Student: The target is the Tat pathway signal protein from Methylocystaceae.

Target sequence: MNARLYAFVALALLLAPHAHASEIHLDCGRTNRTVAIDVDTGRRFVQLIWEDGVAEEYRDGDSYVSGASGSSETQKVTYAVSVDKDAVSFGQDRVCVAATGKCRDQHIRNLLDMTAGTLKYDDGGVIAVMKCAPAPPGRKF

Starting binder: LEFMKKIDKANDEESIIKLIRQLLANPPELSPDDPEVVEYMHKLKVKAVALYYELKAKKNKSKKTKEYIDLIGWALHFIRMFLIAAE

Modelled complex:
Amino acid sequence: MNARLYAFVALALLLAPHAHASEIHLDCGRTNRTVAIDVDTGRRFVQLIWEDGVAEEYRDGDSYVSGASGSSETQKVTYAVSVDKDAVSFGQDRVCVAATGKCRDQHIRNLLDMTAGTLKYDDGGVIAVMKCAPAPPGRKF
Amino acid sequence: LEFMKKIDKANDEESIIKLIRQLLANPPELSPDDPEVVEYMHKLKVKAVALYYELKAKKNKSKKTKEYIDLIGWALHFIRMFLIAAE
């Protein structure tokens, strides 16, 4: 293996940890309900992994259409992630496409407050607050 | 609520999805302080998680399957936050 190839391999390995340089790793919850939260601040991305392994992902600016084909319940979903010095805001807006039927617009907001050590959920009807702490050593999932 | 009475019999995909849609309509009777509603949420969570993994395991996902996975994921988020608020 020549020195130039060895240098490129070593540089690529060093860059892999750089992709994790801005990650935040928290466990949030109350009593017996916890969620693992990983934040990639550079990509404005949040992952939640619940105790049963179900994952939720928020990528800033992602959007799609949700709902049964031709249904009055069809919504356009838009994700948002905003990273501030001491807070990460993330959530989704679900806006009804059809103006008829049972469809309701929904605005889901999560605030990860790094100063208070809390995660606050607010959807306009339900408010839930969880305490957060750094992920335990050795937790990989 | 009459749809909550159907929970024990809801074991197939369409029955569970119907209950999820009724849940997400957010009837005003759904209160975190009501033990019957909390019990219902626990039961629906178990069924929704099981269906979620059944659908996720499919190798070729139809448009309907993808839509159901998304709907279940959102319902589970709501149920989890509801149960946290009930604590």

All structures and binding changes here are computed predictions, not laboratory measurements.

True or false: the binder swap R21M changes predicted binding very little.

Tutor: False; it improves, and this mutant becomes the parent for further swaps. On helix 2, arginine's salt bridge with target E73 gives way to methionine's faint contact with target S69. Binder Y52 gains a hydrogen bond to the backbone of target A55, but other contacts disappear, so the cause is unclear.

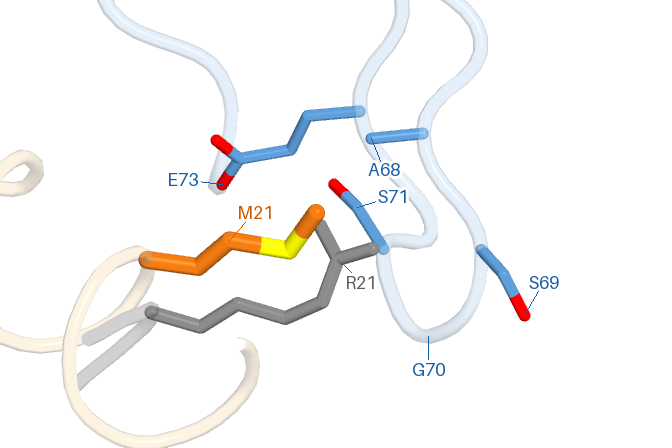
R21M near target S69 and E73, with the old side chain gray, the new one orange and target residues blue. These views use one predicted model apiece and draw its polar contacts as dashes; some don't hold up in repeat predictions, and the text doesn't count them.

Student: Following Y52M+M81L, how does the binder compare with the parent?

Tutor: It is predicted to bind far worse. On helix 3, M52 still meets target V54 but lacks tyrosine's hydrogen bond to A55. On helix 4, L81 leaves target W50, A128 and M130 for D123 and V126. Either loss could be responsible.

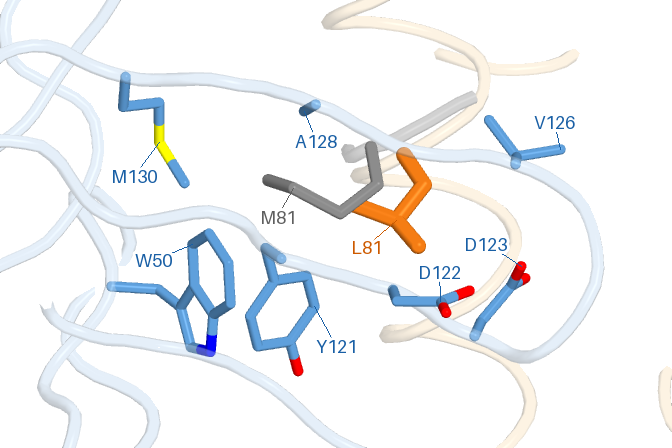
M81L among target W50, Y121, D123, V126, A128 and M130.

Student: Is Y52E+E67A predicted to bind more strongly?

Tutor: No, more weakly. E52 only grazes target V54 and loses the A55 bond, while position 67, on helix 4, shifts from target A68 to G67. A carboxylate is probably a poor substitute for an aromatic ring beside valine.

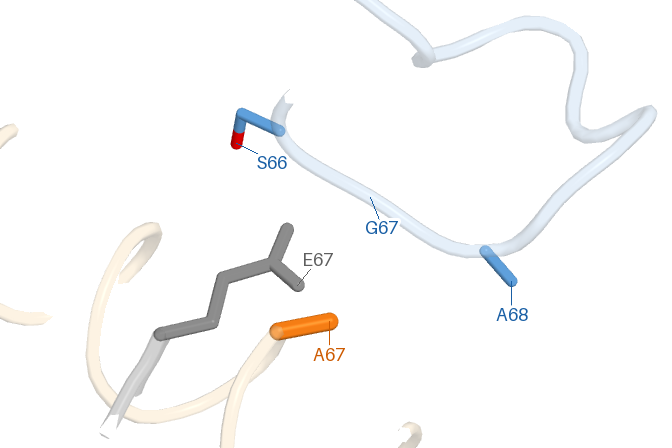
E67A beside target S66, G67 and A68.

Student: True or false: W74Y makes little difference to predicted binding.

Tutor: True, so the parent stays. Tyrosine on helix 4 still lies against target R94 and I108, trading Q106 for Q92. A smaller aromatic ring seems sufficient.

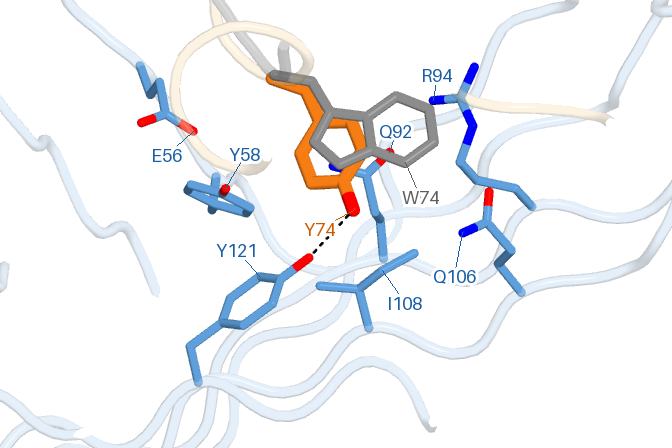
W74Y with target Q92, R94, Q106 and I108.

Student: How does Y68K compare with the parent?

Tutor: Its modelled binding is comparable. Tyrosine on helix 4 only brushes target S69, and lysine finds no lasting partner, so there is apparently little to lose.

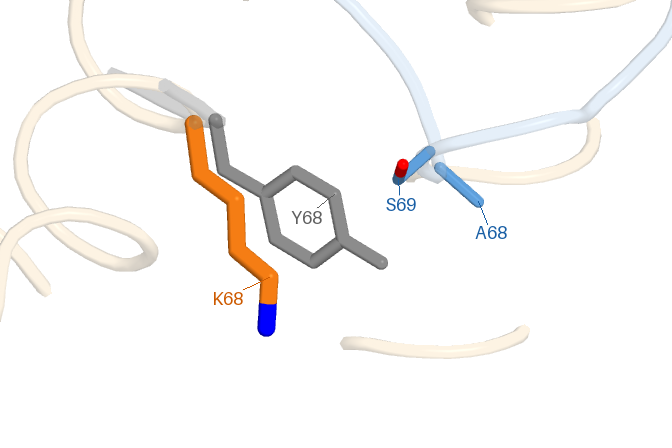
Y68K near target A68 and S69.

Student: Is Y53H+D70E expected to bind more strongly?

Tutor: Yes, and it becomes the parent. H53 on helix 3 stays against target G53 and bonded to the D52 backbone, though it releases V54. On helix 4, where aspartate hardly reaches target Y64, E70 hydrogen-bonds to target Y64 and Y79 and forms a salt bridge with R94. The extra reach plausibly helps, but the swaps arrive together.

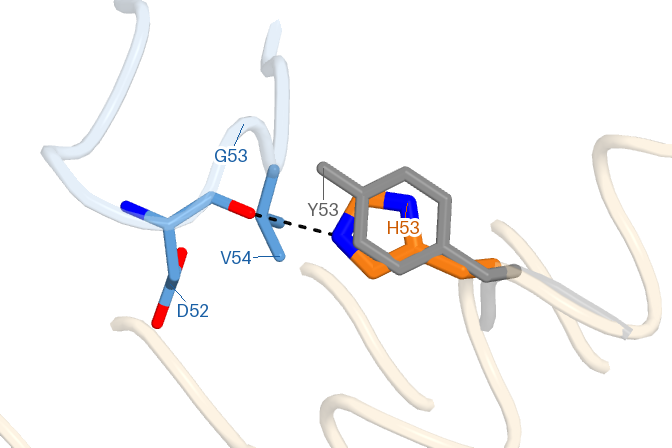
Y53H beside target D52, G53 and V54.

Student: True or false: E67H+E70M leaves predicted binding much the same.

Tutor: True. M70 gives up the polar bonds but rests against target Y64 and Y79, and H67 also settles against Y64. Reach may matter more than charge at position 70, unless histidine is compensating.

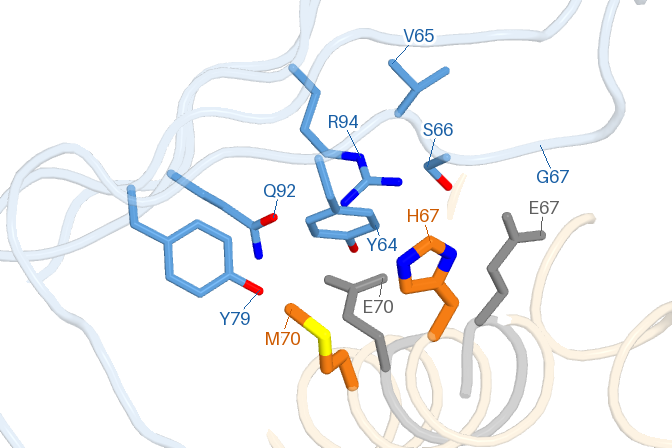
E67H+E70M with target Y64, Y79 and R94.

Student: After E70D+L76M, how does the binder fare?

Tutor: It is predicted to bind worse than the parent. M76 on helix 4 preserves leucine's contact with target V54, whereas D70 loses target Y64, Y79 and R94. The charge is unchanged, which again suggests that length counts, though L76M may contribute.

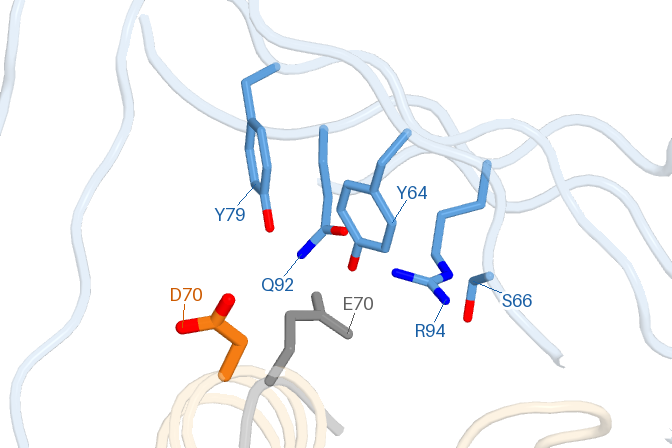
E70D near target Y64, Y79 and R94.

Student: Is Y52R+L76V predicted to strengthen binding?

Tutor: No, it appears to weaken it greatly. Tyrosine and leucine both lean on target V54, and neither replacement keeps a stable contact. Binder H53 also loses target D52 and G53. Removing the nonpolar cover around that valine is a likely cause.

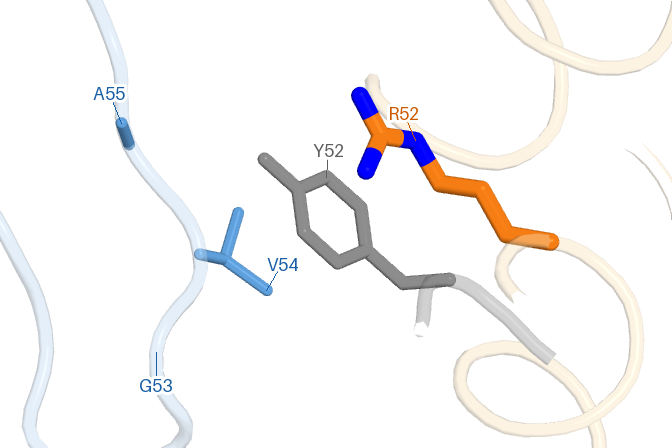
Y52R beside target G53, V54 and A55.

Student: True or false: Y52R+I84L has little effect on modelled binding.

Tutor: False; it deteriorates sharply. R52 merely skims target V54 and A55. On helix 4, L84 loses target A128 but gains R30, including a hydrogen bond from its own backbone. With binder L76 intact this time, suspicion falls on Y52R, although it is not isolated.

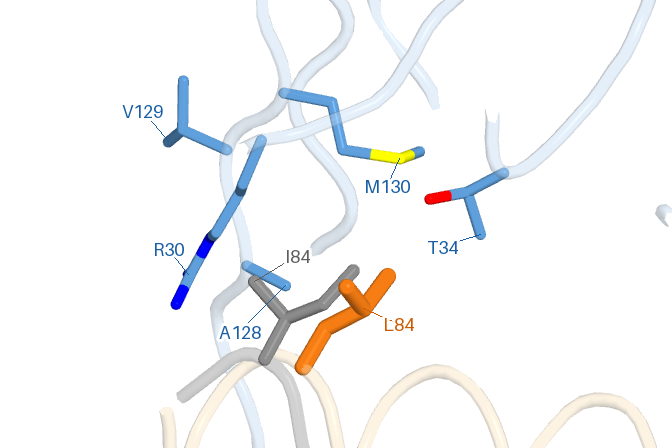
I84L with target R30, A128 and M130.

Student: Where does M21R stand against the parent?

Tutor: It is predicted to bind comparably, and M21 stays. Methionine's contact with target A68 goes, and arginine finds no regular partner. Since R21M helps in the starting binder, this position's effect seems to depend on the surrounding sequence.

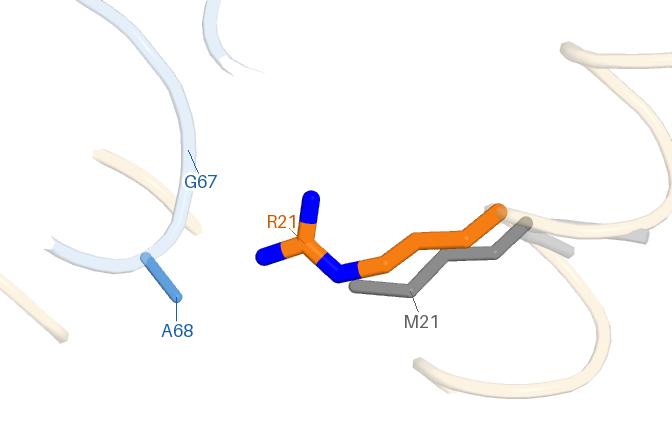
M21R near target G67 and A68.

Student: Should we expect stronger binding from Y52R+M81I?

Tutor: No, the prediction is far weaker binding. R52 touches target V54 but makes no bond to A55. I81 keeps target Y121 and adds V126 while losing W50, A128 and M130. Like leucine, branched isoleucine may fit this hydrophobic patch less well than flexible methionine, but both mutants also replace binder Y52.

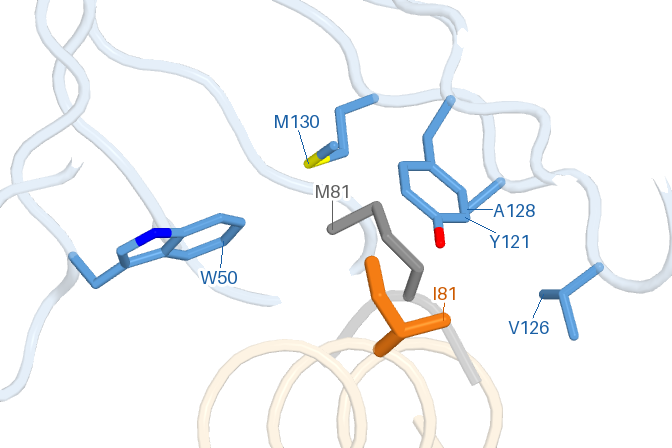
M81I among target W50, Y121, V126, A128 and M130.

Student: True or false: A25I+H77L hardly alters predicted binding.

Tutor: False; it deteriorates. Position 25, on helix 2, makes only glancing contacts either way. On helix 4, L77 remains against target E56 and Y121 but loses W50, along with histidine's hydrogen bonds to target E56, Y58 and N110. Those losses may contribute, as may the added bulk at 25.

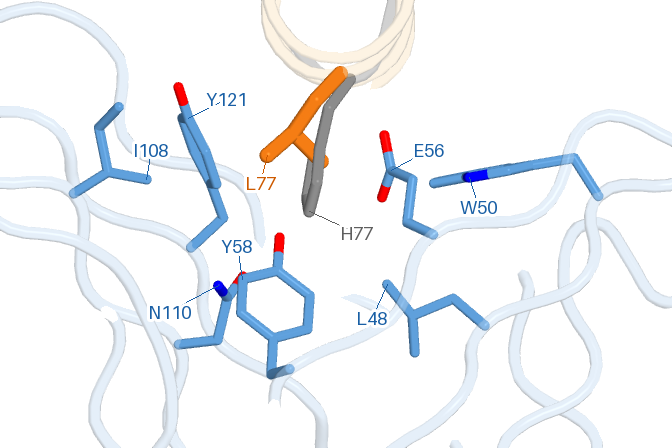
H77L with target W50, E56, Y58, N110 and Y121.

Student: Following W74Y+H77I, how does binding compare?

Tutor: It is predicted to be about the same. Y74 retains only target R94, and I77 sits against target E56 and Y121 without hydrogen bonds. Histidine's bonds therefore seem dispensable in this pairing. The contacts don't explain why it fares better than the leucine mutant.

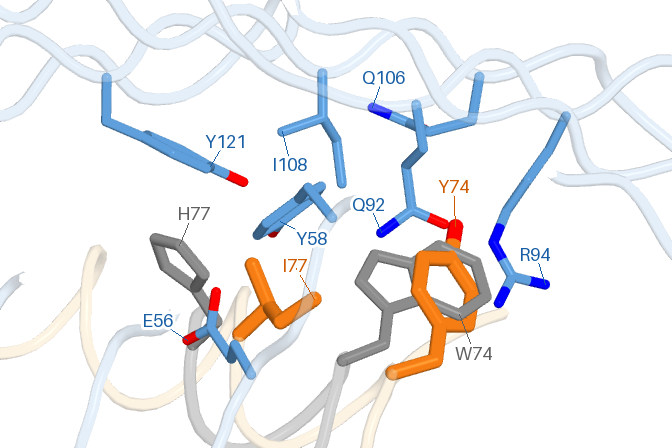
W74Y+H77I with target E56, R94, I108 and Y121.

Student: Is E67D+G73K predicted to bind more tightly?

Tutor: Yes, and it is the new parent. D67 turns loose contacts into a close fit against target S66 and a hydrogen bond to the G67 backbone. Also on helix 4, K73 puts a long, positive side chain where glycine has none, forming a salt bridge with target E57. Either or both could supply the gain.

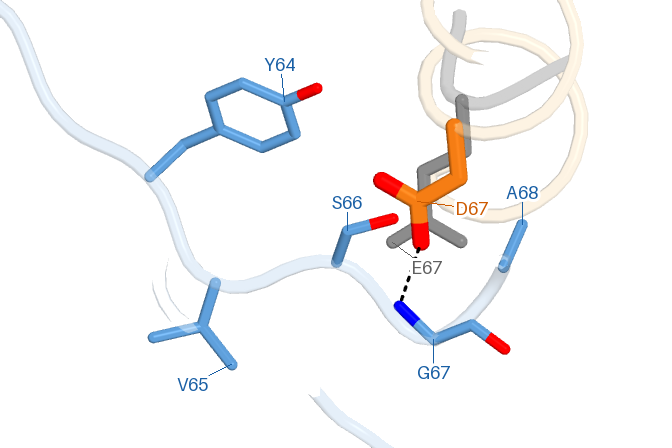
E67D beside target V65, S66, G67 and A68.

Student: True or false: D67Y+E87D changes computed binding very little.

Tutor: True. Y67 lies against target G67 without the hydrogen bond, and the shorter D87, at the binder's tail, loses the salt bridge with target R30. Neither bond looks essential here.

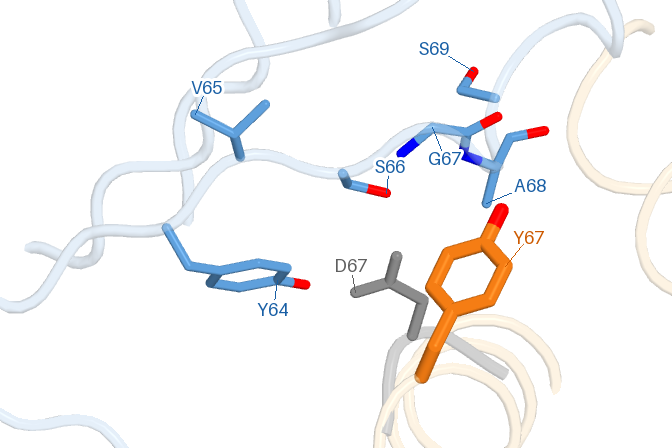
D67Y near target S66, G67 and A68.

Student: How does W74Q+H77S measure up to the parent?

Tutor: Its predicted binding is far worse. Q74 hydrogen-bonds to target R94 but loses Q106 and I108, and little S77 scarcely reaches target E56 and Y58. Given that W74Y+H77I is tolerated, these positions seem to need bulk and nonpolar surface between them.

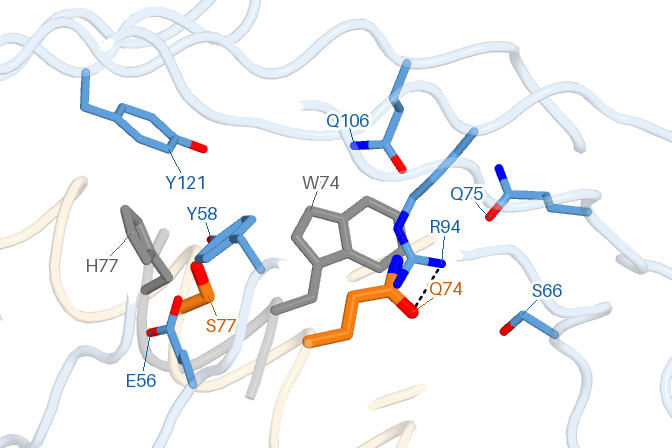
W74Q+H77S with target E56, Y58, R94, Q106 and Y121.

Student: Is K45Y+H77N predicted to bind more strongly?

Tutor: No, much more weakly. On helix 3, Y45 exchanges lysine's salt bridge with target E51 for a hydrogen bond to target D52. N77 makes only slight contact with target W50, E56, Y58 and Y121. Like serine, it may underfill the site, though the lost salt bridge could also matter.

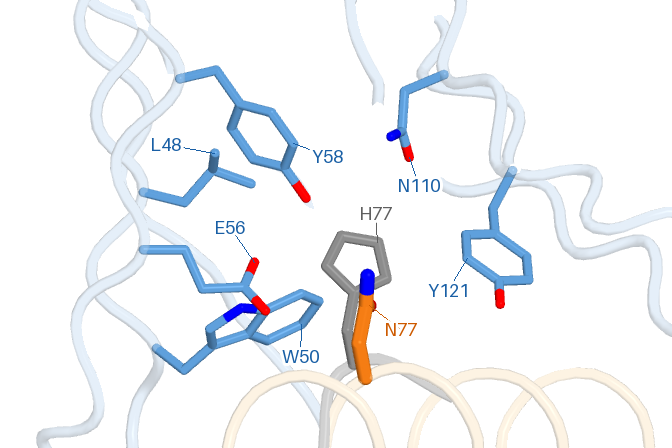
H77N among target W50, E56, Y58, N110 and Y121.

Student: True or false: F78K+M81H leaves predicted binding nearly unchanged.

Tutor: False; it worsens. On helix 4, K78 trades phenylalanine's contact with target V126 for a hydrogen bond to Q106 and a salt bridge with D123. H81 touches target W50 and Y121 but loses A128 and M130. The new polar bonds apparently fail to repay the lost hydrophobic contact.

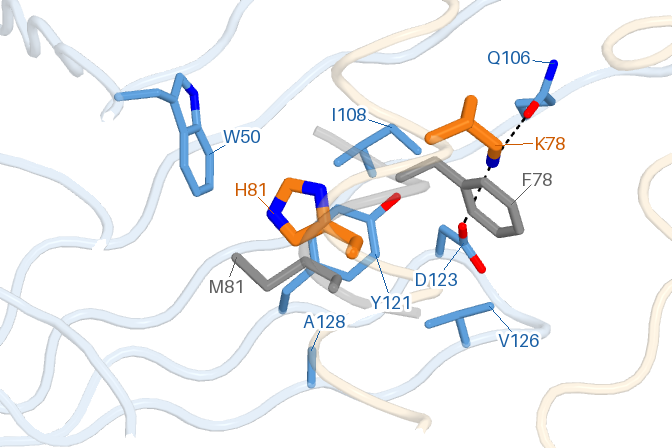
F78K+M81H with target W50, Q106, Y121, D123 and V126.

Student: Which design comes out best overall?

Tutor: The one carrying R21M+Y53H+E67D+D70E+G73K. It is predicted to bind far better than the start, and its interface is modelled with confidence.

Final binder: LEFMKKIDKANDEESIIKLIMQLLANPPELSPDDPEVVEYMHKLKVKAVALYHELKAKKNKSKKTKDYIELIKWALHFIRMFLIAAE

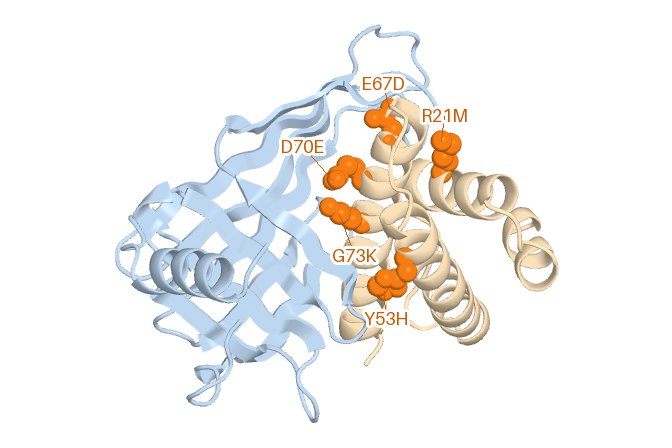
The final complex, with the target pale blue, the binder pale orange and side chains that differ from the start as orange spheres.

Student: What does this target want from a binder?

Tutor: The predictions favor substantial side chains along binder helix 4: an aromatic at 74 against target R94, histidine at 77 against target E56 and Y121 (or isoleucine, alongside Y74), phenylalanine at 78 on target V126, and methionine at 81 reaching target A128 and M130. They also favor binder Y52 and L76 covering target V54.

Around that core, the preferred design has a long side chain at 70 reaching target Y64 and Y79, and lysine at 73 facing target E57. It also places H53 by target G53, D67 by target S66 and M21 by target A68, though 21 and 67 look more tolerant.

The predictions argue against replacing Y52, shortening 70 to aspartate, putting small polar residues at 77, or trading the hydrophobic contacts at 78 and 81 for polar ones. Most of this evidence comes from paired swaps, so each position's share remains an inference.